How does an antibody hold a surface where oily side chains lie among charges of both signs? It has to cover the hydrophobic patches without stranding a charge away from water or a partner. That was the problem posed by this site on the NTF2 domain of human Ras GTPase-activating protein-binding protein 1.

Here was the target: VGREFVRQYYTLLNQAPDMLHRFYGKNSSYVHGGLDSNGKPADAVYGQKEIHRKVMSQNFTNCHTKIRHVDAHATLNDGVVVQVMGLLSNNNQALRRFMQTFVLAPEGSVANKFYVHNDIFRY

And here was the starting antibody Fv: VH: QVQLVQSGAEVKKPGASVKVSCKAFGYTFTDYAIHWVRQAPGQGLEWVGWINTYNGKTRYAQKFQGRVTMTRDTSISTAYMELSRLRSDDTAVYYCARSFLFYPYPLDSWGQGTMVTVSS VL: DIQMTQSPSSVSASVGDRVTIACQASQYIDNYLNWYQQRPGKAPQLLIYAAYVLQSGVPSRFSGSGSGTDFTLTINSLQPEDFATYYCQQNKDYPFTFGGGTKLEIK

Backbone model:
Amino acid sequence: VGREFVRQYYTLLNQAPDMLHRFYGKNSSYVHGGLDSNGKPADAVYGQKEIHRKVMSQNFTNCHTKIRHVDAHATLNDGVVVQVMGLLSNNNQALRRFMQTFVLAPEGSVANKFYVHNDIFRY
Amino acid sequence: QVQLVQSGAEVKKPGASVKVSCKAFGYTFTDYAIHWVRQAPGQGLEWVGWINTYNGKTRYAQKFQGRVTMTRDTSISTAYMELSRLRSDDTAVYYCARSFLFYPYPLDSWGQGTMVTVSS
Amino acid sequence: DIQMTQSPSSVSASVGDRVTIACQASQYIDNYLNWYQQRPGKAPQLLIYAAYVLQSGVPSRFSGSGSGTDFTLTINSLQPEDFATYYCQQNKDYPFTFGGGTKLEIK
Repeated sequence: VGREFVRQYYTLLNQAPDMLHRFYGKNSSYVHGGLDSNGKPADAVYGQKEIHRKVMSQNFTNCHTKIRHVDAHATLNDGVVVQVMGLLSNNNQALRRFMQTFVLAPEGSVANKFYVHNDIFRY
Repeated sequence: QVQLVQSGAEVKKPGASVKVSCKAFGYTFTDYAIHWVRQAPGQGLEWVGWINTYNGKTRYAQKFQGRVTMTRDTSISTAYMELSRLRSDDTAVYYCARSFLFYPYPLDSWGQGTMVTVSS
Repeated sequence: DIQMTQSPSSVSASVGDRVTIACQASQYIDNYLNWYQQRPGKAPQLLIYAAYVLQSGVPSRFSGSGSGTDFTLTINSLQPEDFATYYCQQNKDYPFTFGGGTKLEIK
């Protein structure tokens, strides 16, 4: 589940970033980037609507990734913790090192699907 | 390389049952659901149902509810579809196909199809 | 059940032409719409998912558009290998229904 999710996630980031929020659930958290002016991590945003808004504000354009390492481990409640390390180029700019951590959870419905419950991205 | 290999063609009489297999290669079987889709000769595609290969949960199109059973054996990476009380209008090619369990759920790899012919 | 209506049912076209195939859902399906290509005697193959995202390995002459209920598959500059039958499929709600298909034939 985890390694295939990574392939699908970054493919969609490259080809259709405006659809990326659909990987997340109603109570999902998303943290992207950098530090605020005080050197503190930027605040998380919550839910598909706010995650969509945040993703669109990143202006992903032809975002290419080179995945170096993927670690995926089962955790509580049938969840999966996924850590990705690699290089990312947005809008044909120079590659930057990044780390992204996902917590994948089953929805627990008859639909039998997974979603991203938590997402933390850091350069 | 991802591949789904199905069992061979079947000829059945009305009222019999058929069980079609679908063996997965080149990927982790329990990461993908298996769907079954059929196509009558000269006709379009019709979704029969799907099985979550990890936990065995199923969902069937209402038209097939009560006649179809989908199972899997994770030890040999194989899914099965059994259709009972066959009728002549069940004559079709039956495909298996996989979908990832996240949004979006396209059928991204298909088996070669199994022809099931129901005739007296 | 959500009914998927494709039009036209068949199209004759020449290599190099631009072809557009329509698919309409009987109720709102957001972007839960996939396109498949089926060559004669072969299993279907995924072309496009989420209405407009190209599957890996699919040539860029294929594109999808639409959301809600009205969707379009476009093939720019047809190639000989594109003559096949095309199906849309919704995967919003069970059962995951297909359109009736559009057969693309050489003129």

Every structure and effect came from computation, and none from experiment. I'll label antibody residues VH or VL, numbered sequentially along each chain, and leave target residues without a chain label. A script chose the swaps and made them on the best design so far, the current lead. Initially that was the starting Fv, which could not be placed reliably on the target.

## Trial 1: Both chains at once

With VH S99D, VH Y103R, VL V53I and VL F96Y, predicted binding held steady versus the starting design. The swaps put opposite charges into CDR-H3 and made modest changes to the light chain. The variant's position was still uncertain, leaving no contacts to interpret, and the start remained the current lead.

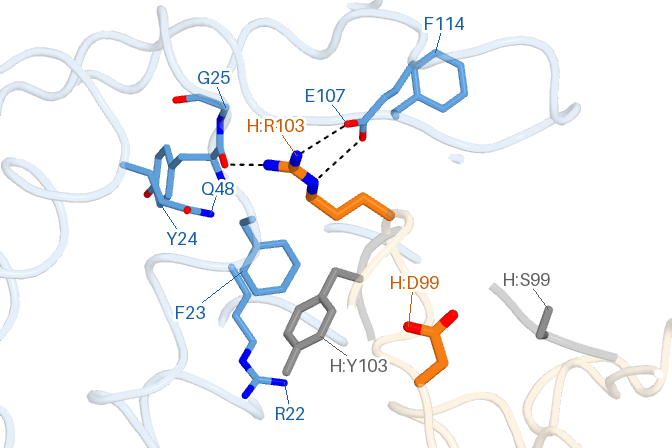
VH Y103R and VH S99D are shown with target R22, F23, E107 and F114, with old side chains gray, new ones orange and target residues blue. Each close-up shows one of several predicted models, with close polar atoms joined by dashes; the text follows the consensus of the predictions, so the two can differ.

## Trial 2: Tyrosines to charges

VH Y103R and VL Y94D together likely made the antibody a tighter binder than the current lead, according to the prediction. A credible complex now emerged, although its contacts hardly explained the gain: VH R103 sat near the like charge of K113, and VL D94 only grazed N112. Neither swap could be credited alone, and both were carried forward.

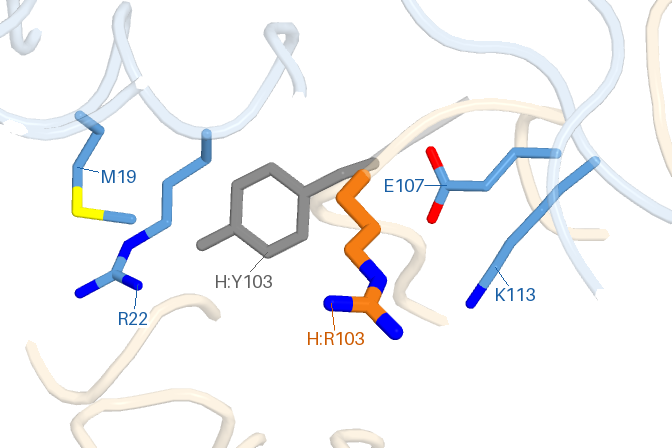
VH Y103R is shown with target M19, R22, E107 and K113.

## Trial 3: CDR-H1 and CDR-H2

For the variant with VH Y32S and VH R59Y, the computed strength of binding shrank sharply. VH Y32 had hydrogen-bonded to E4 and Q8 while resting against E4, and VH R59 had hydrogen-bonded to S109 and lain against V110. Afterward, no dependable arrangement emerged. Disrupting those polar contacts may have been the cause, and both swaps were dropped.

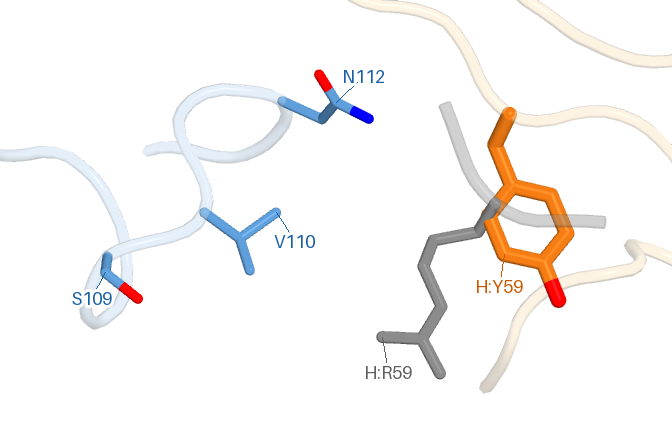
VH R59Y is shown with target S109, V110 and N112.

## Trial 4: Charges across the loops

Once VH Y54R, VH S99D, VL Y52R and VL D94E were made, the antibody was predicted to grip slightly more tightly than the current lead. VH D99 formed a salt bridge with K113, where serine had lacked a steady partner. VL R52 turned a hydrogen bond with D18 into a salt bridge and stayed against M19.

There were costs too. VH Y54 had covered V1 and F114, whereas arginine merely brushed V1. VL E94 lost the aspartate's faint touch on N112, and VH Y32 lost its bond to Q8. VH D31 left E4, giving up packing but also a like-charge encounter. The new ion pairs plausibly tipped the balance, and all four swaps stayed.

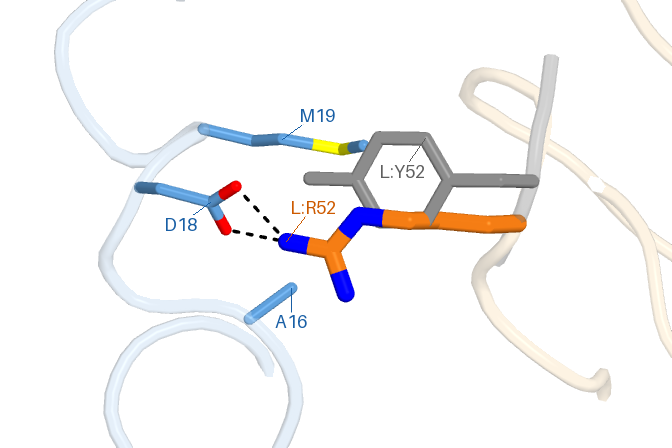
VL Y52R is shown with target A16, D18 and M19.

## Trial 5: Tryptophan in CDR-H3

Seemingly, the VH L101W variant's modelled affinity was lower than the current lead's. VH L101 had made a main-chain hydrogen bond to the backbone of F114, and with tryptophan the complex could no longer be placed with confidence. Perhaps the bulky ring disturbed that close approach to the target's strand. Leucine stayed.

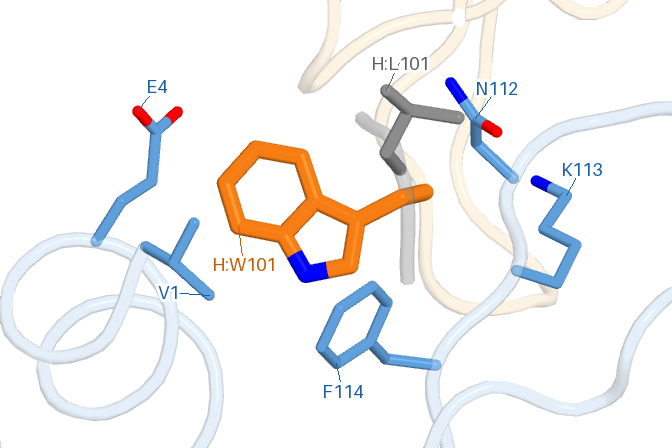
VH L101W is shown with target V1, E4, K113 and F114.

## Trial 6: Revisiting serine and tyrosine

With VH D99S and VL R52Y, predicted binding deteriorated versus the current lead. These reversions removed the charges that had paired with K113 and D18, and the antibody's position became uncertain. That supported a role for the salt bridges, without telling us which mattered more. Both charged residues were retained.

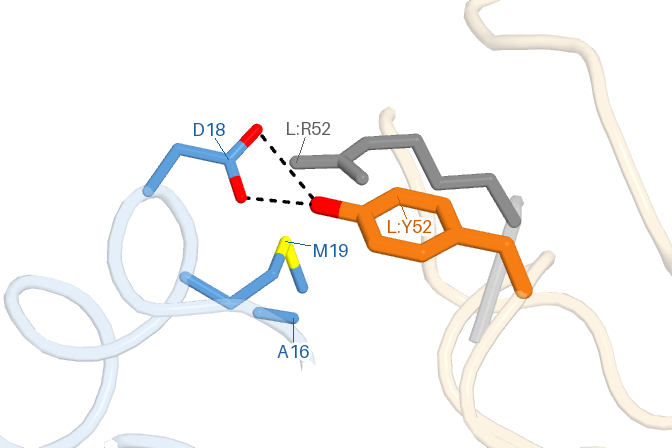
VL R52Y is shown with target A16, D18 and M19.

## Trial 7: Small nonpolar changes

VH A33G and VL V53L likely made a tighter binder than the current lead, as modelled. In CDR-L2, valine had leaned on Q15, while leucine lightly touched L12, A16 and M19, a nonpolar patch that plausibly suited it. Neither alanine nor glycine at VH 33 made steady target contact, though an effect on loop shape remained possible. Both swaps went forward.

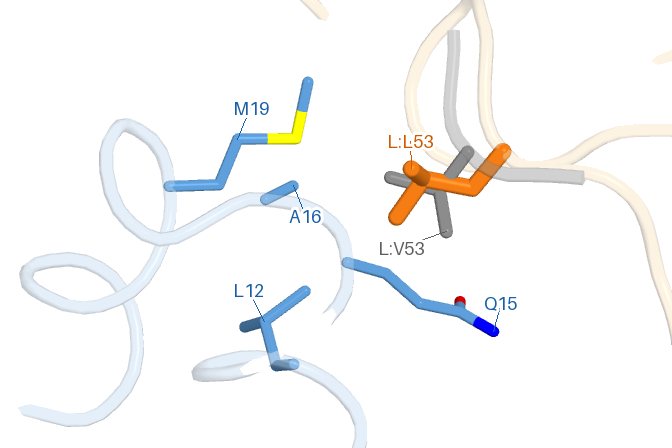
VL V53L is shown with target L12, Q15, A16 and M19.

## Trial 8: Serine in CDR-H3

For the VH Y105S variant, the predicted strength of binding grew. You might have guessed otherwise, because tyrosine had hydrogen-bonded to Q8 and packed against Q8 and F23, while serine scarcely reached K113. A salt bridge from VL D30 to R22 vanished as well. The contacts did not explain the gain, although a smaller residue may have let the loop settle. This became the current lead.

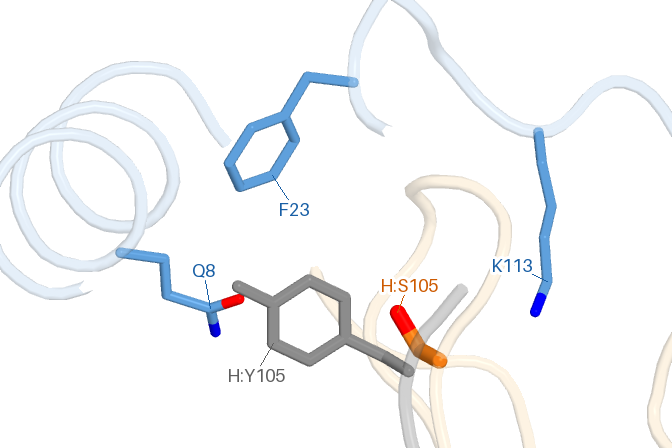
VH Y105S is shown with target Q8, F23 and K113.

## Trial 9: A ring and an acid

Once VH N52W and VH P104D were made, the antibody was expected to grip more loosely than the current lead. VH D104 kept proline's contact with R22 and added a salt bridge. VH W52 lay against N112 but gave up asparagine's hydrogen bond to the A111 backbone. Other contacts appeared, yet VH Y32 lost its bond to E4 and VH R54 left F114. The new ion pair apparently could not pay for the rearrangement, and neither swap was kept.

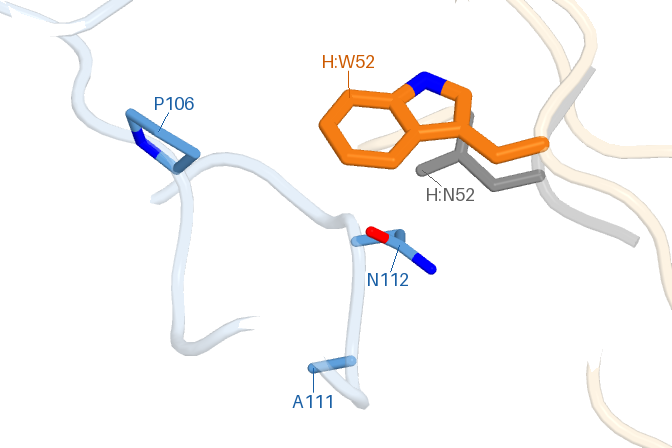
VH N52W is shown with target P106, A111 and N112.

## Trial 10: Proline to valine

The VH P104V variant's computed affinity seemed about the same as the current lead's. Valine rested on R22 as proline had, suggesting that either compact nonpolar residue could serve. Elsewhere, hydrogen bonds to the N112 and S109 backbones appeared as those to R22 and the A111 backbone disappeared. Proline stayed.

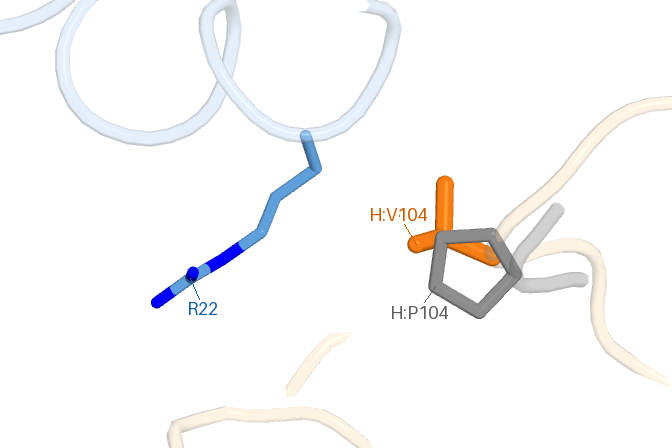
VH P104V is shown with target R22.

## Trial 11: Arginine to glycine

With VH R103G, predicted binding deteriorated versus the current lead. By this stage the arginine lay against E107 and K113 and formed a salt bridge with E107. Glycine preserved the main-chain bond to F114, and its backbone also bonded to K113. The cost probably came from losing the side chain or making the loop more flexible, and arginine was retained.

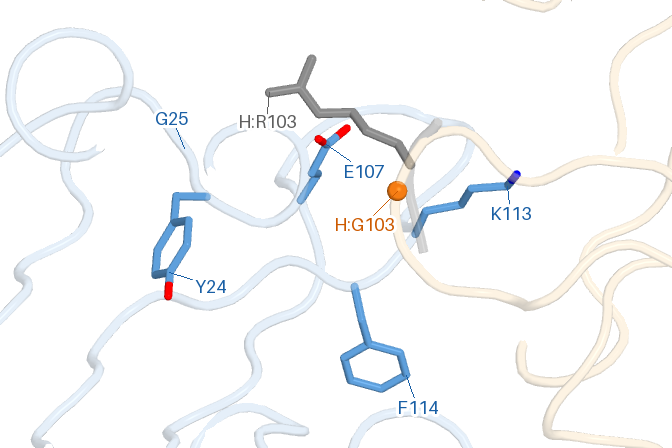
VH R103G is shown with target E107, K113 and F114.

## Trial 12: Aromatics to polar residues

VH Y32R and VH W50Q likely made a looser binder than the current lead, by the calculation. VH R32 replaced a hydrogen bond to E4 with a salt bridge and gained a backbone hydrogen bond to N112. VH Q50 still met A111 but lacked tryptophan's contact with K113. The whole antibody shifted, VH N52 lost its bond to the A111 backbone, and VH F100 left V1. That shift may have outweighed the charge pairing, and both swaps were discarded.

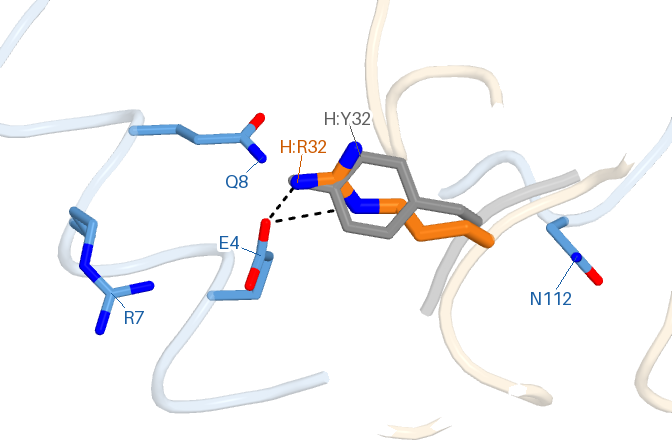
VH Y32R is shown with target E4, R7, Q8 and N112.

## Trial 13: Light-chain lookalikes

For the variant with VL R52K, VL L53I, VL E94D and VL F96Y, the expected strength of binding shrank. Lysine preserved the contacts with D18 and M19, but isoleucine kept only A16, where leucine had also covered M19. VL D94 and VL Y96 had no steady target partners, and VH R103 lost its packing against E107. Poorer packing was a plausible cause, though no swap was isolated. None was kept.

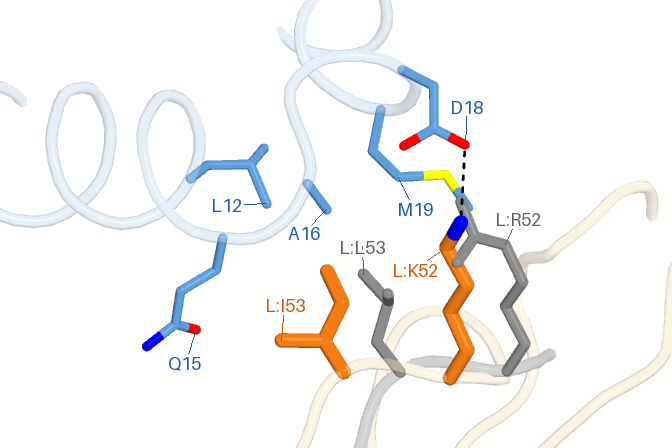
VL L53I and VL R52K are shown with target A16, D18 and M19.

## Trial 14: Larger side chains

Once VH F102W and VL E94Y were made, the modelled grip was looser than the current lead's. VH F102 had nestled among F5, F23, L104, F114, Y115 and V116. Tryptophan reached V1 and V80 but gave up F23, Y115 and V116, suggesting a poorer fit in that pocket. VL Y94 pressed against V110, which glutamate had only skimmed, while VH N52 lost its bond to the A111 backbone. Both swaps were dropped.

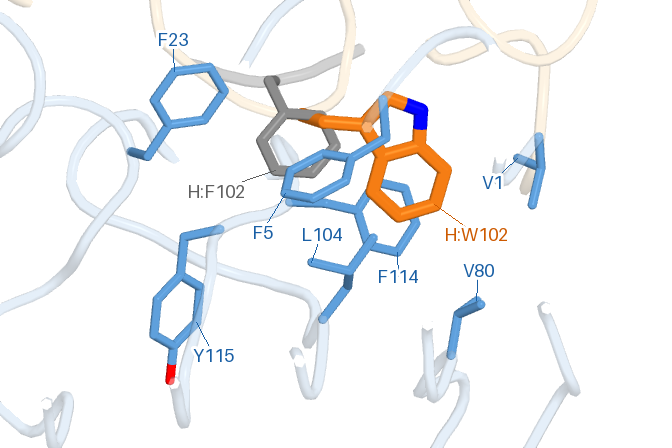
VH F102W is shown with target F5, F23, V80, L104 and F114.

## Trial 15: Arginines to tyrosines

With VH R54Y and VH R103Y, predicted affinity seemed about the same as the current lead's. Either residue at VH 54 lay against F114. VH Y103 surrendered the E107 salt bridge and the F114 backbone bond, but met L12, R22 and F23 and made hydrogen bonds involving M19 and K113. Aromatic packing may have compensated for the lost ion pair. The arginines stayed.

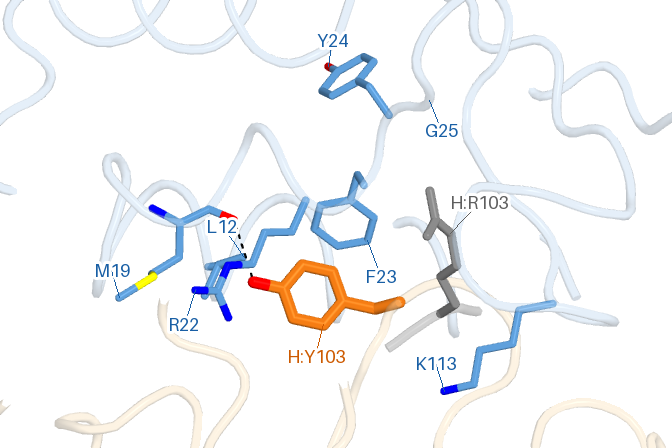
VH R103Y is shown with target L12, M19, R22, F23 and K113.

## What the target wanted

The best design was the one from trial 8, predicted to bind far better than the start, with moderate confidence in its interface. It carried VH A33G, VH Y54R, VH S99D, VH Y103R and VH Y105S, together with VL Y52R, VL V53L and VL Y94E.

Here was its sequence: VH: QVQLVQSGAEVKKPGASVKVSCKAFGYTFTDYGIHWVRQAPGQGLEWVGWINTRNGKTRYAQKFQGRVTMTRDTSISTAYMELSRLRSDDTAVYYCARDFLFRPSPLDSWGQGTMVTVSS VL: DIQMTQSPSSVSASVGDRVTIACQASQYIDNYLNWYQQRPGKAPQLLIYAARLLQSGVPSRFSGSGSGTDFTLTINSLQPEDFATYYCQQNKDEPFTFGGGTKLEIK

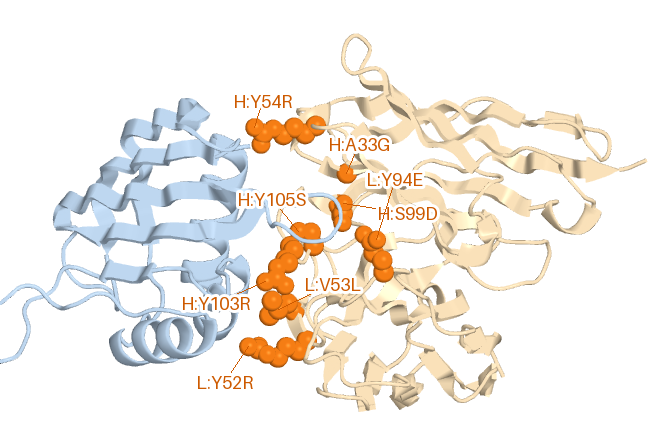
The final complex is shown with the target pale blue, the antibody pale orange and side chains that differ from the start as orange spheres.

So what did the predictions favor? At the center was CDR-H3, with phenylalanine at VH 102 in the hydrophobic pocket, VH F100 against the helix bearing F5, and the backbones of VH L101 and VH R103 bonded to F114. They favored a substantial side chain at VH 103, arginine or apparently tyrosine, along with proline or valine at VH 104 and serine over tyrosine at VH 105.

Around that center, the favored designs offered an acid at VH 99 for K113, arginine at VL 52 for D18, and leucine at VL 53 for A16 and M19. They kept VH Y32 bonded to E4, and VH W50 and VH N52 against the A111 loop.

The predictions argued against glycine at VH 103 and tryptophan at VH 101 and, from combined swaps only, against tryptophan at VH 52 or VH 102. They also cautioned against trusting a new salt bridge when the surrounding packing and hydrogen bonds were disturbed along with it.